# Interface mutations in a nanobody modelled against a Propionispira PRD domain

## The starting complex

The starting design was a nanobody (VHH) that sat with all three complementarity-determining regions (CDRs) against a largely helical surface of its target, a PRD domain-containing protein from Propionispira. The target sequence may represent only one domain of that protein.

Target sequence: MKTKVLQQILRDASLDAEGNVLLKKTLDDIEEILIDTRNCIPDERYLAVGHHMAEVIKRAQRGEVLAKIDQDTEDQIEGSYKEKSRNILTSLKSLGDTTTSSSEIILLAIHLQCASNGF

Starting nanobody: QVQLVESGGGLVQAGGSLRLSCAASGSIYFVLDMGWYRQAPGKQRELVAAILIIGKIKYADSVKGRFTISRDNAKNTVYLQMNSLKPGDTAVYYCNLLVLEFSGLESYWGQGTQVTVSS

Predicted complex (target, then binder):
């Protein structure tokens, strides 16, 4: 991930110190996943995934719960991306149990799948 | 926010053709699903055609072989080519987009465009 992209994500997120540490860690993990997919990934996709992770952290810090994702939408997401999403979100469980809810897993998996497949 | 504007509706004789367009305006991060629905007077809104995240296309049985859904990748625009129109196709046609946003999935609907097929 380009340093400029990371700095833009951090500026936009406006997280506290704990949040910034967690955001950087999860973005490192996401970058490893995205590099493995052999896709050319535009900066806009890294920015979008990073902004999403900032929202995950904010929701967890606030105790907020996402609405349920429709089954038809969930069914379009490959299990491999759900597993990668679950692994990333598990690293955030210090912020509470909401980080590994079904909706959080599915939504991050959508971001990962779209970024990996050039959507 | 996102606004959808349908166009291309009107009055046409049976056997004729129309092409509907749905242009999305506003700040759009990523469109997952695109679809056309229709509602005839006194009836429930029904799916006509949809393009799903993975590119899979669905059609209602009543329009298969006559209607073609397509998208413009650059413009967040979805089209419905309607050929061999029948009086039973008379309805208000609605565009629907499922949009991936940072905080979740959002569903947007157009205001509708009237299609009237005369015998």
């Amino acid at each position: 991930m380009k340093t400029k992209v990371l700095q833009q994500i951090l500026r936009d997120a406006s997280l506290d110190a704990e949040g910034n540490v967690l955001l950087k860690k999860t973005l490192d993990d996401i970058e490893e996943i995205l590099i493995d997919t052999r896709n050319c990934i535009p900066d806009e996709r890294y920015l979008a995934v990073g902004h999403h992770m900032a929202e995950v952290i904010k929701r967890a810090q606030r105790g907020e719960v996402l609405a349920k994702i429709d089954q038809d939408t969930e069914d379009q997401i490959e299990g491999s991306y759900k597993e990668k999403s679950r692994n990333i979100l598990t690293s955030l469980k210090s912020l509470g149990d909401t980080t590994t809810s079904s909706s959080e897993i599915i939504l991050l998996a959508i971001h990962l799948q779209c970024a990996s497949n050039g959507f | 926010q996102v606004q959808l504007v349908e166009s291309g509706g009107g009055l046409v004789q049976a056997g004729g053709s129309l092409r509907l367009s749905c242009a999305a305006s506003g700040s759009i991060y990523f469109v997952l699903d695109m679809g056309w629905y229709r509602q005839a007077p006194g009836k429930q809104r029904e799916l006509v055609a949809a393009i799903l995240i993975i590119g899979k296309i669905k059609y209602a049985d009543s329009v298969k072989g006559r209607f073609t859904i397509s998208r413009d990748n650059a413009k967040n625009t979805v089209y419905l080519q309607m050929n061999s129109l029948k009086p039973g196709d008379t309805a208000v046609y609605y565009c629907n987009l499922l949009v991936l946003e940072f905080s979740g999935l959002e569903s947007y609907w157009g205001q509708g465009t009237q299609v009237t097929v005369s015998s």

Residues are numbered sequentially along each chain, not by an antibody scheme. The structures and binding effects described here, however plausible, were computed rather than measured.

In CDR1, Tyr29 lay against target Ala48, Phe30 against target Arg45, Cys114 and Phe119, and Leu32 against target Ile110. Target Gln76 was hydrogen-bonded to Asp33 of CDR1 and to the backbone of Ile53 in CDR2, while Leu52 and Ile53 packed around it. CDR3 placed Leu100, Phe102 and Leu105 on target histidines and aliphatic residues.

Each mutant carried a single mutation and was compared with the parent sequence, meaning the best design at that point.

## The CDR3 hydrophobic residues and neighbouring CDR1

Phe102Ile, in CDR3, was predicted to leave binding essentially unchanged. The phenylalanine had packed against target Ala48 and His51, with a backbone hydrogen bond to His52. Isoleucine lost the Ala48 contact but kept the others, suggesting that the aromatic ring was dispensable. The parent sequence was retained.

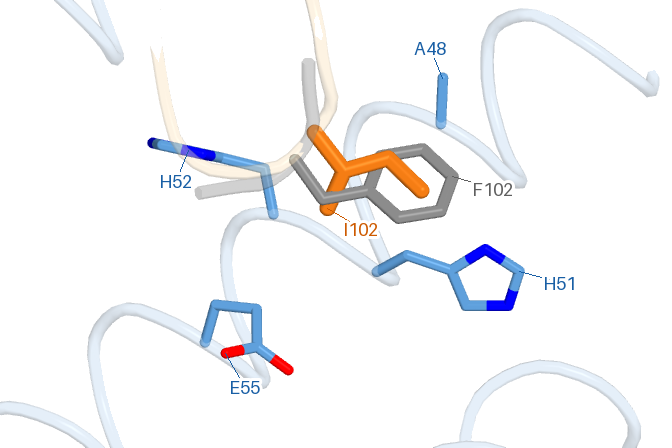
Phe102Ile beside target Ala48, His51, His52 and Glu55, with the old side chain in gray, the new one in orange and target residues in blue. These views use one predicted model apiece and draw its polar contacts as dashes; the text counts only contacts that most of the models share.

Further along CDR3, Leu105Phe was predicted to destabilize the complex severely. Leucine had rested on a hydrophobic patch formed by target Ile69, Leu107 and Ile110, whereas the mutant could not be placed reliably on the target. A rigid ring may fit poorly where a smaller, branched side chain sat, although no dependable structure supported this inference. Leucine stayed.

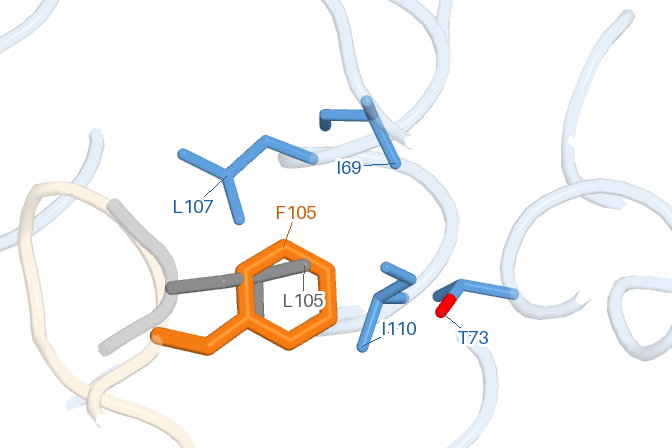
Leu105Phe with target Ile69, Thr73, Leu107 and Ile110.

The CDR1 mutation Asp33Ser had no appreciable effect on predicted binding. Aspartate had accepted a hydrogen bond from target Gln76, but the shorter serine made no persistent contact with the target. That bond apparently contributed little net stability, as is common when polar groups can bond to water instead. The mutation was not adopted.

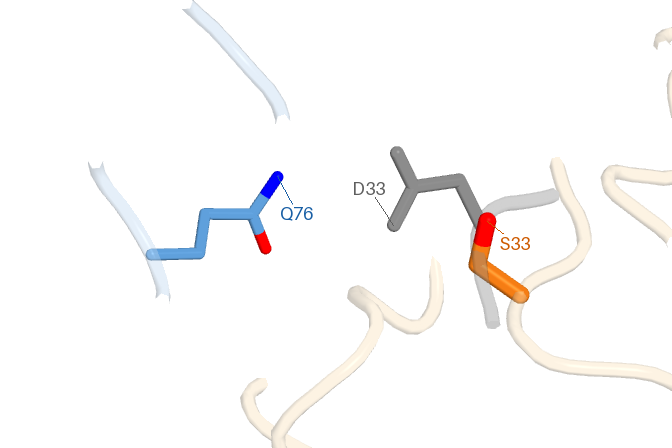
Asp33Ser near target Gln76.

Leu105Asp was predicted to impair binding and was discarded. The packing of leucine against target Ile69, Leu107 and Ile110 again gave way to an uncertain binding mode. A carboxylate is costly to bury among aliphatic side chains, which offer no replacement for its bonds to water. Taken with the phenylalanine mutant, this suggested that both shape and hydrophobicity mattered here.

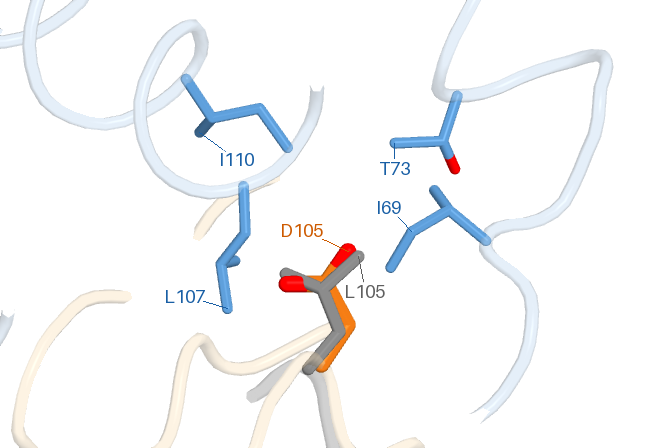
Leu105Asp, with the mutant laid onto the earlier design's pose, beside target Ile69, Thr73, Leu107 and Ile110.

With Phe102Arg, the predicted stability of the complex stayed about the same. Arginine gave up the packing on target Ala48 and His51 and the backbone bond to His52, and only grazed Glu55 despite their complementary charges. Elsewhere, binder Ile54 gained contact with target Gln113, while binder Leu100 left target Ile110. Position 102 thus seemed tolerant of very different side chains, and the parent sequence stood.

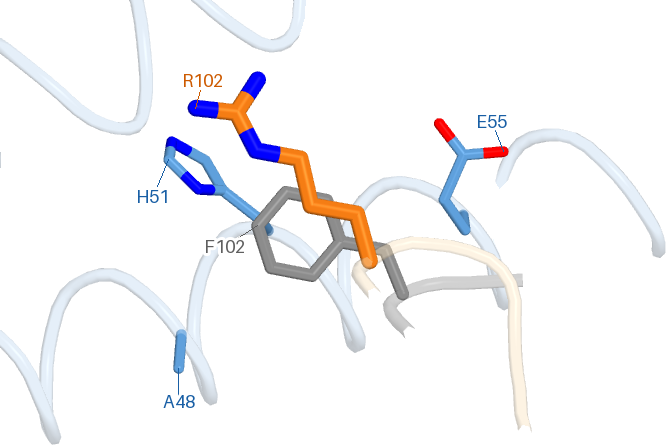
Phe102Arg with target Ala48, His51 and Glu55.

Leu100Phe, also in CDR3, was predicted neither to improve nor to impair binding. Leucine had packed on target Ile110 and His111, but the nanobody now adopted a different pose, with the ring against target Leu66, Ile69 and Leu107. One nonpolar contact surface had replaced another, so the result did not show that phenylalanine fitted the original site. It was not carried forward.

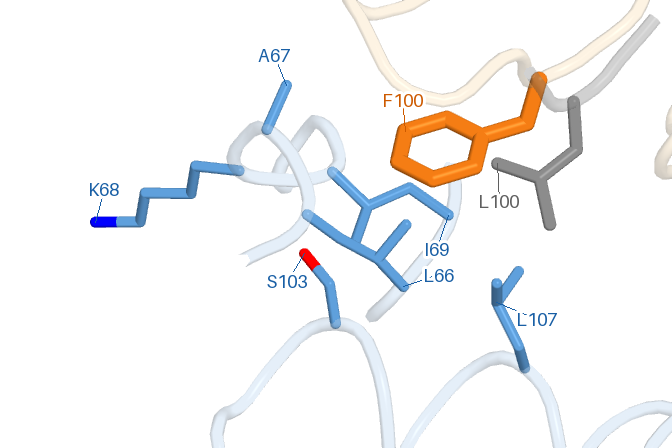
Leu100Phe, with the old binder laid onto the new pose, among target Leu66, Ala67, Lys68, Ile69, Ser103 and Leu107.

Shortening a CDR1 side chain through Leu32Val made little difference to predicted binding. Leucine had packed against target Ile110, which valine scarcely reached, and binder Leu100 also lost its contact with that residue. Some loosening around Ile110 therefore appeared tolerable. The parent sequence kept its leucine.

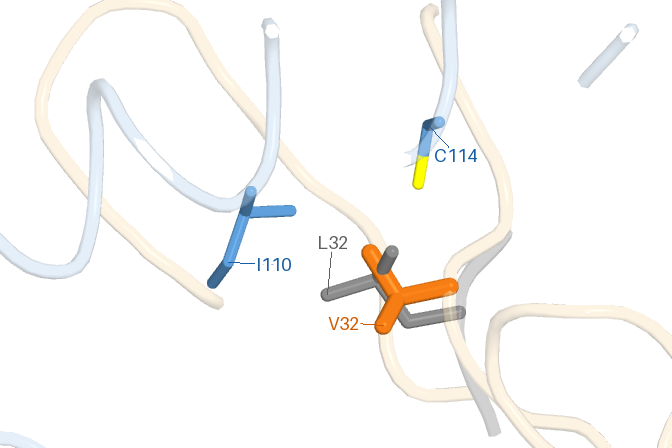
Leu32Val beside target Ile110 and Cys114.

Asp33Trp was likewise predicted to be neutral for binding. The hydrogen bond to target Gln76 disappeared, and the large indole ring found no lasting contact in its place. Since serine had behaved similarly, position 33 seemed to have room to spare but no surface that rewarded bulk. Aspartate remained.

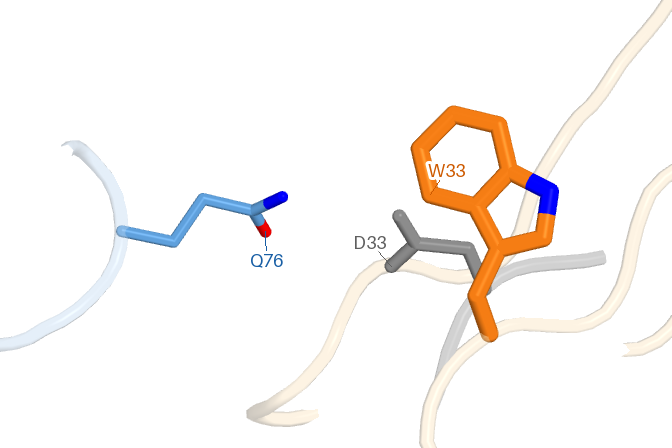
Asp33Trp near target Gln76.

## The turns of CDR3 and CDR2

Gly104Arg, in CDR3, was predicted to stabilize the complex. Like the glycine, arginine only brushed target Leu107, and the contact changes lay in neighbouring binder residues. Ser103 gained a hydrogen bond to target His52 and packing on Glu55, and the Phe102 backbone bonded to target His111. Meanwhile, Leu100 lost contact with target Ile110 and Phe102 with target His51. Replacing a flexible glycine may have favored a loop conformation better suited to this polar surface. The mutant became the parent sequence.

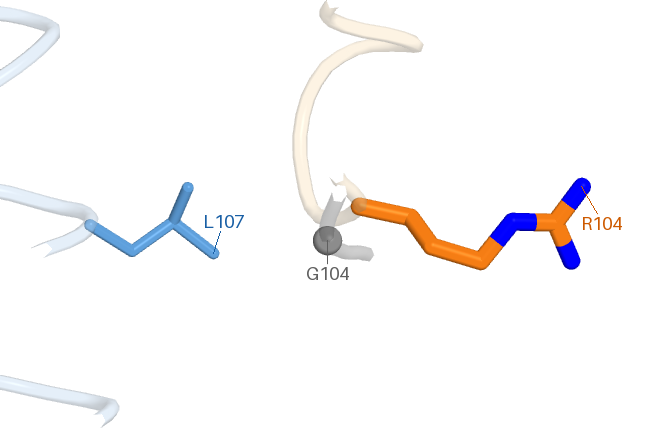
Gly104Arg beside target Leu107.

In CDR2, Gly55Asp was predicted to improve binding. Glycine had made no steady contact, whereas aspartate packed against Phe119, the C-terminal residue of the target sequence. The adjacent binder Ile54 also settled onto target Asn117 and Phe119, although binder Tyr29 lost a contact with target His111. No salt bridge appeared, so the gain plausibly came from added packing and a better-positioned turn rather than from charge. Asp55 joined Arg104 in the parent sequence.

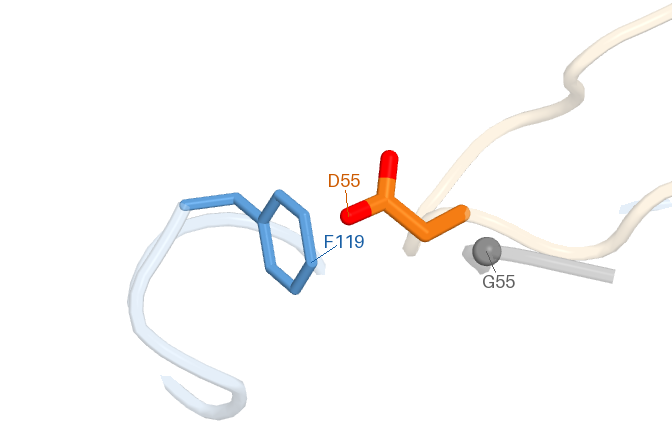
Gly55Asp beside target Phe119.

The CDR3 mutation Ser103Gly was predicted to destabilize the complex. Serine had hydrogen-bonded to target His52 and Arg59 and packed against Glu55. Glycine reached His52 and Arg59 through its backbone but lost the Glu55 contact, and binder Ile54 and Asp55 came away from the target's C-terminal end. A new hydrogen bond from binder Tyr29 to target Arg45 and restored packing of binder Leu100 on target Ile110 apparently did not compensate. Serine was kept, and may have helped to hold the nanobody's overall orientation.

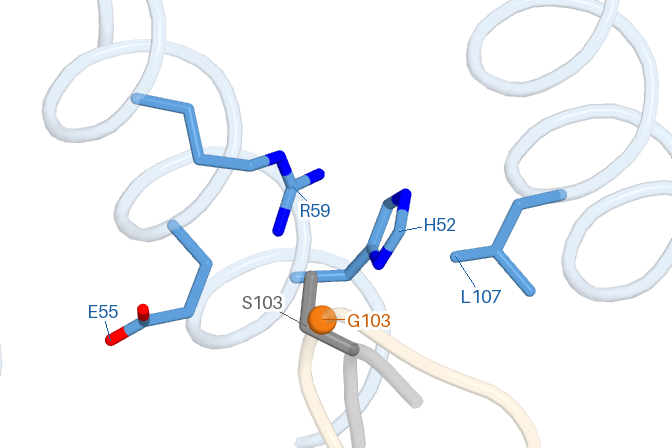
Ser103Gly with target His52, Glu55, Arg59 and Leu107.

## Contacts around target Gln76 and His111

Leu52Ser, in CDR2, was predicted to impair binding sharply. Leucine had packed against target Gln76, and serine hydrogen-bonded to it instead. Binder Phe30 moved from target Phe119 to His111, and binder Ile54 lost target Asn117 and Phe119. A new hydrogen bond was evidently a poor exchange for nonpolar bulk, which may have both shielded the glutamine and supported the surrounding loops. The mutation was rejected.

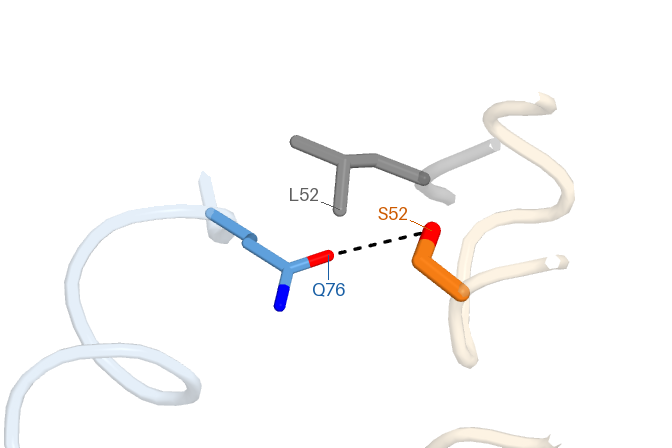
Leu52Ser beside target Gln76.

A large destabilization of the complex was predicted for Leu100Ala. Leucine had packed on target His111, but the methyl group of alanine made only glancing contact with His111 and Ile110. Binder Phe30 gained contacts with target Ala48, Val49 and His111, while binder Tyr29 left Ala48 and binder Ile54 left Asn117 and Phe119. Given that phenylalanine had been tolerated, albeit in another pose, position 100 probably needed substantial hydrophobic volume. Leucine was retained.

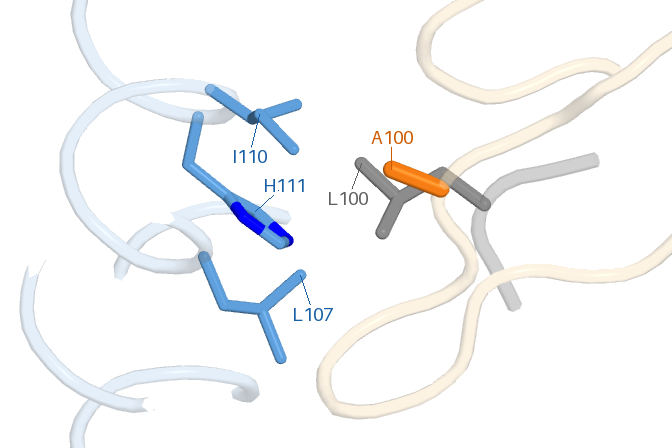
Leu100Ala with target Leu107, Ile110 and His111.

Asp33Thr was predicted to stabilize the complex. The aspartate's hydrogen bond to target Gln76 was reduced to a marginal contact, the binder Phe102 backbone gained a bond to target His52, and binder Leu105 lost contact with target Ile110. These changes did not clearly explain the gain. Removal of the charge alone was a doubtful explanation, since serine and tryptophan had been neutral, though in an earlier parent sequence. The β-branched threonine may have helped to shape the loop. Thr33 was carried forward with Asp55 and Arg104.

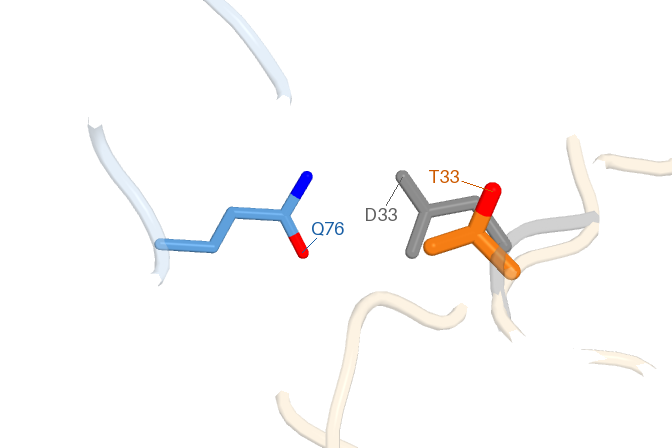
Asp33Thr near target Gln76.

## The polar and C-terminal edges of the site

Introduced into the threonine-containing parent sequence, Ser103Gly was predicted to impair binding. Serine had hydrogen-bonded to target His52, including its backbone, and to Arg59, while packing on Glu55. Glycine kept only a backbone bond to Arg59, and binder Phe102 lost its backbone bonds to target His52 and His111. The agreement between the two backgrounds suggested that serine helped to organize this polar network, and it stayed in place.

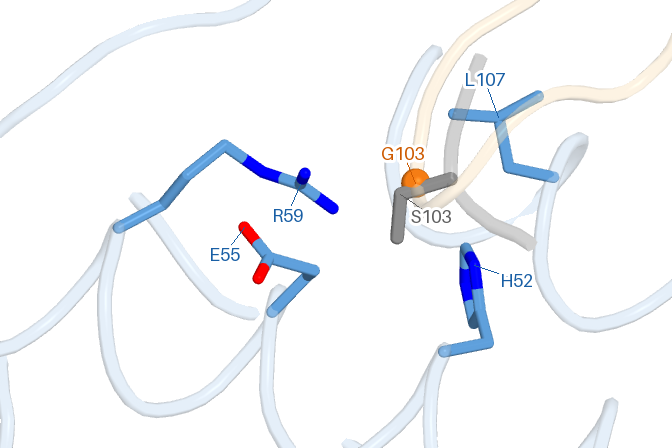
Ser103Gly in the Thr33 background, with target His52, Glu55, Arg59 and Leu107.

Ile54Leu, in CDR2, left predicted binding about where it was. Isoleucine had packed on target Asn117 and Phe119. Leucine kept these contacts and extended to target Gln113 and Cys114, while binder Ser103 gained packing on target His52. The wider contact brought no clear benefit, suggesting that either aliphatic isomer served this edge, and the parent sequence was unchanged.

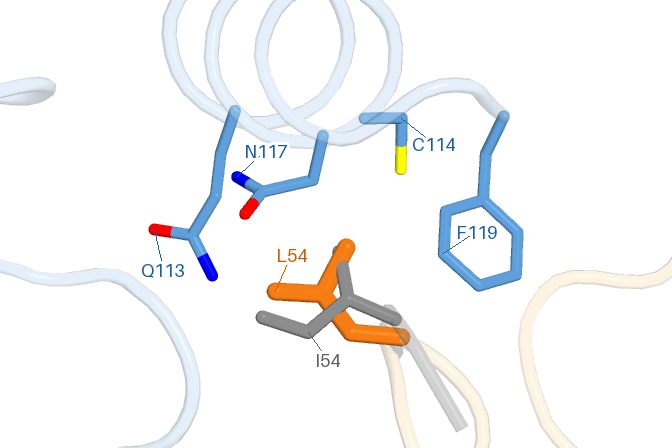
Ile54Leu with target Gln113, Cys114, Asn117 and Phe119.

## The resulting design and the target's preferences

The best design combined Asp33Thr, Gly55Asp and Gly104Arg. It was predicted to bind far better than the starting nanobody, and its interface was modelled with confidence.

Final nanobody: QVQLVESGGGLVQAGGSLRLSCAASGSIYFVLTMGWYRQAPGKQRELVAAILIIDKIKYADSVKGRFTISRDNAKNTVYLQMNSLKPGDTAVYYCNLLVLEFSRLESYWGQGTQVTVSS

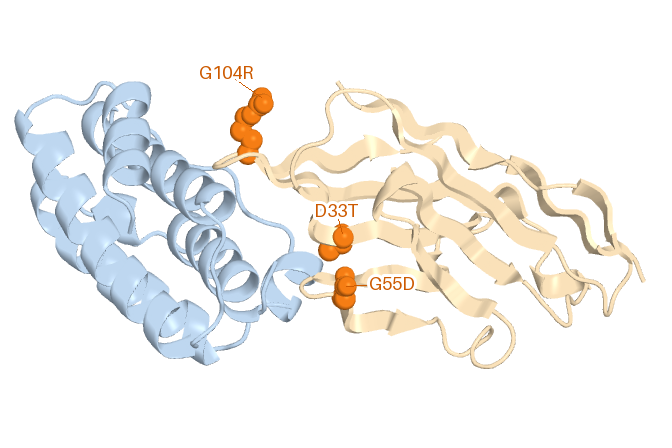
The whole final complex, with the target in pale blue, the binder in pale orange and the side chains that differ from the start as orange spheres.

The predictions favored a binder anchored by three leucines: Leu52 against target Gln76, Leu100 against target His111, and Leu105 against target Ile69 and Leu107. At the polar edge, they favored a small hydroxyl side chain, Ser103, among target His52, Glu55 and Arg59, alongside backbone hydrogen bonds from binder Phe102. At the other edge, they favored packing of binder Phe30, an aliphatic residue at position 54 and Asp55 around target Phe119, a contact that might differ if the natural protein continues beyond that residue.

Aspartate at binder position 55 and arginine at 104 were preferred to glycine, and threonine to aspartate at 33, possibly through loop shape as much as direct contact. Positions 32, 54 and 102 tolerated the substitutions tried. The changes to avoid, according to the predictions, were shrinking Leu52 or Leu100, placing an aromatic ring or a negative charge at position 105, and removing the side chain of Ser103.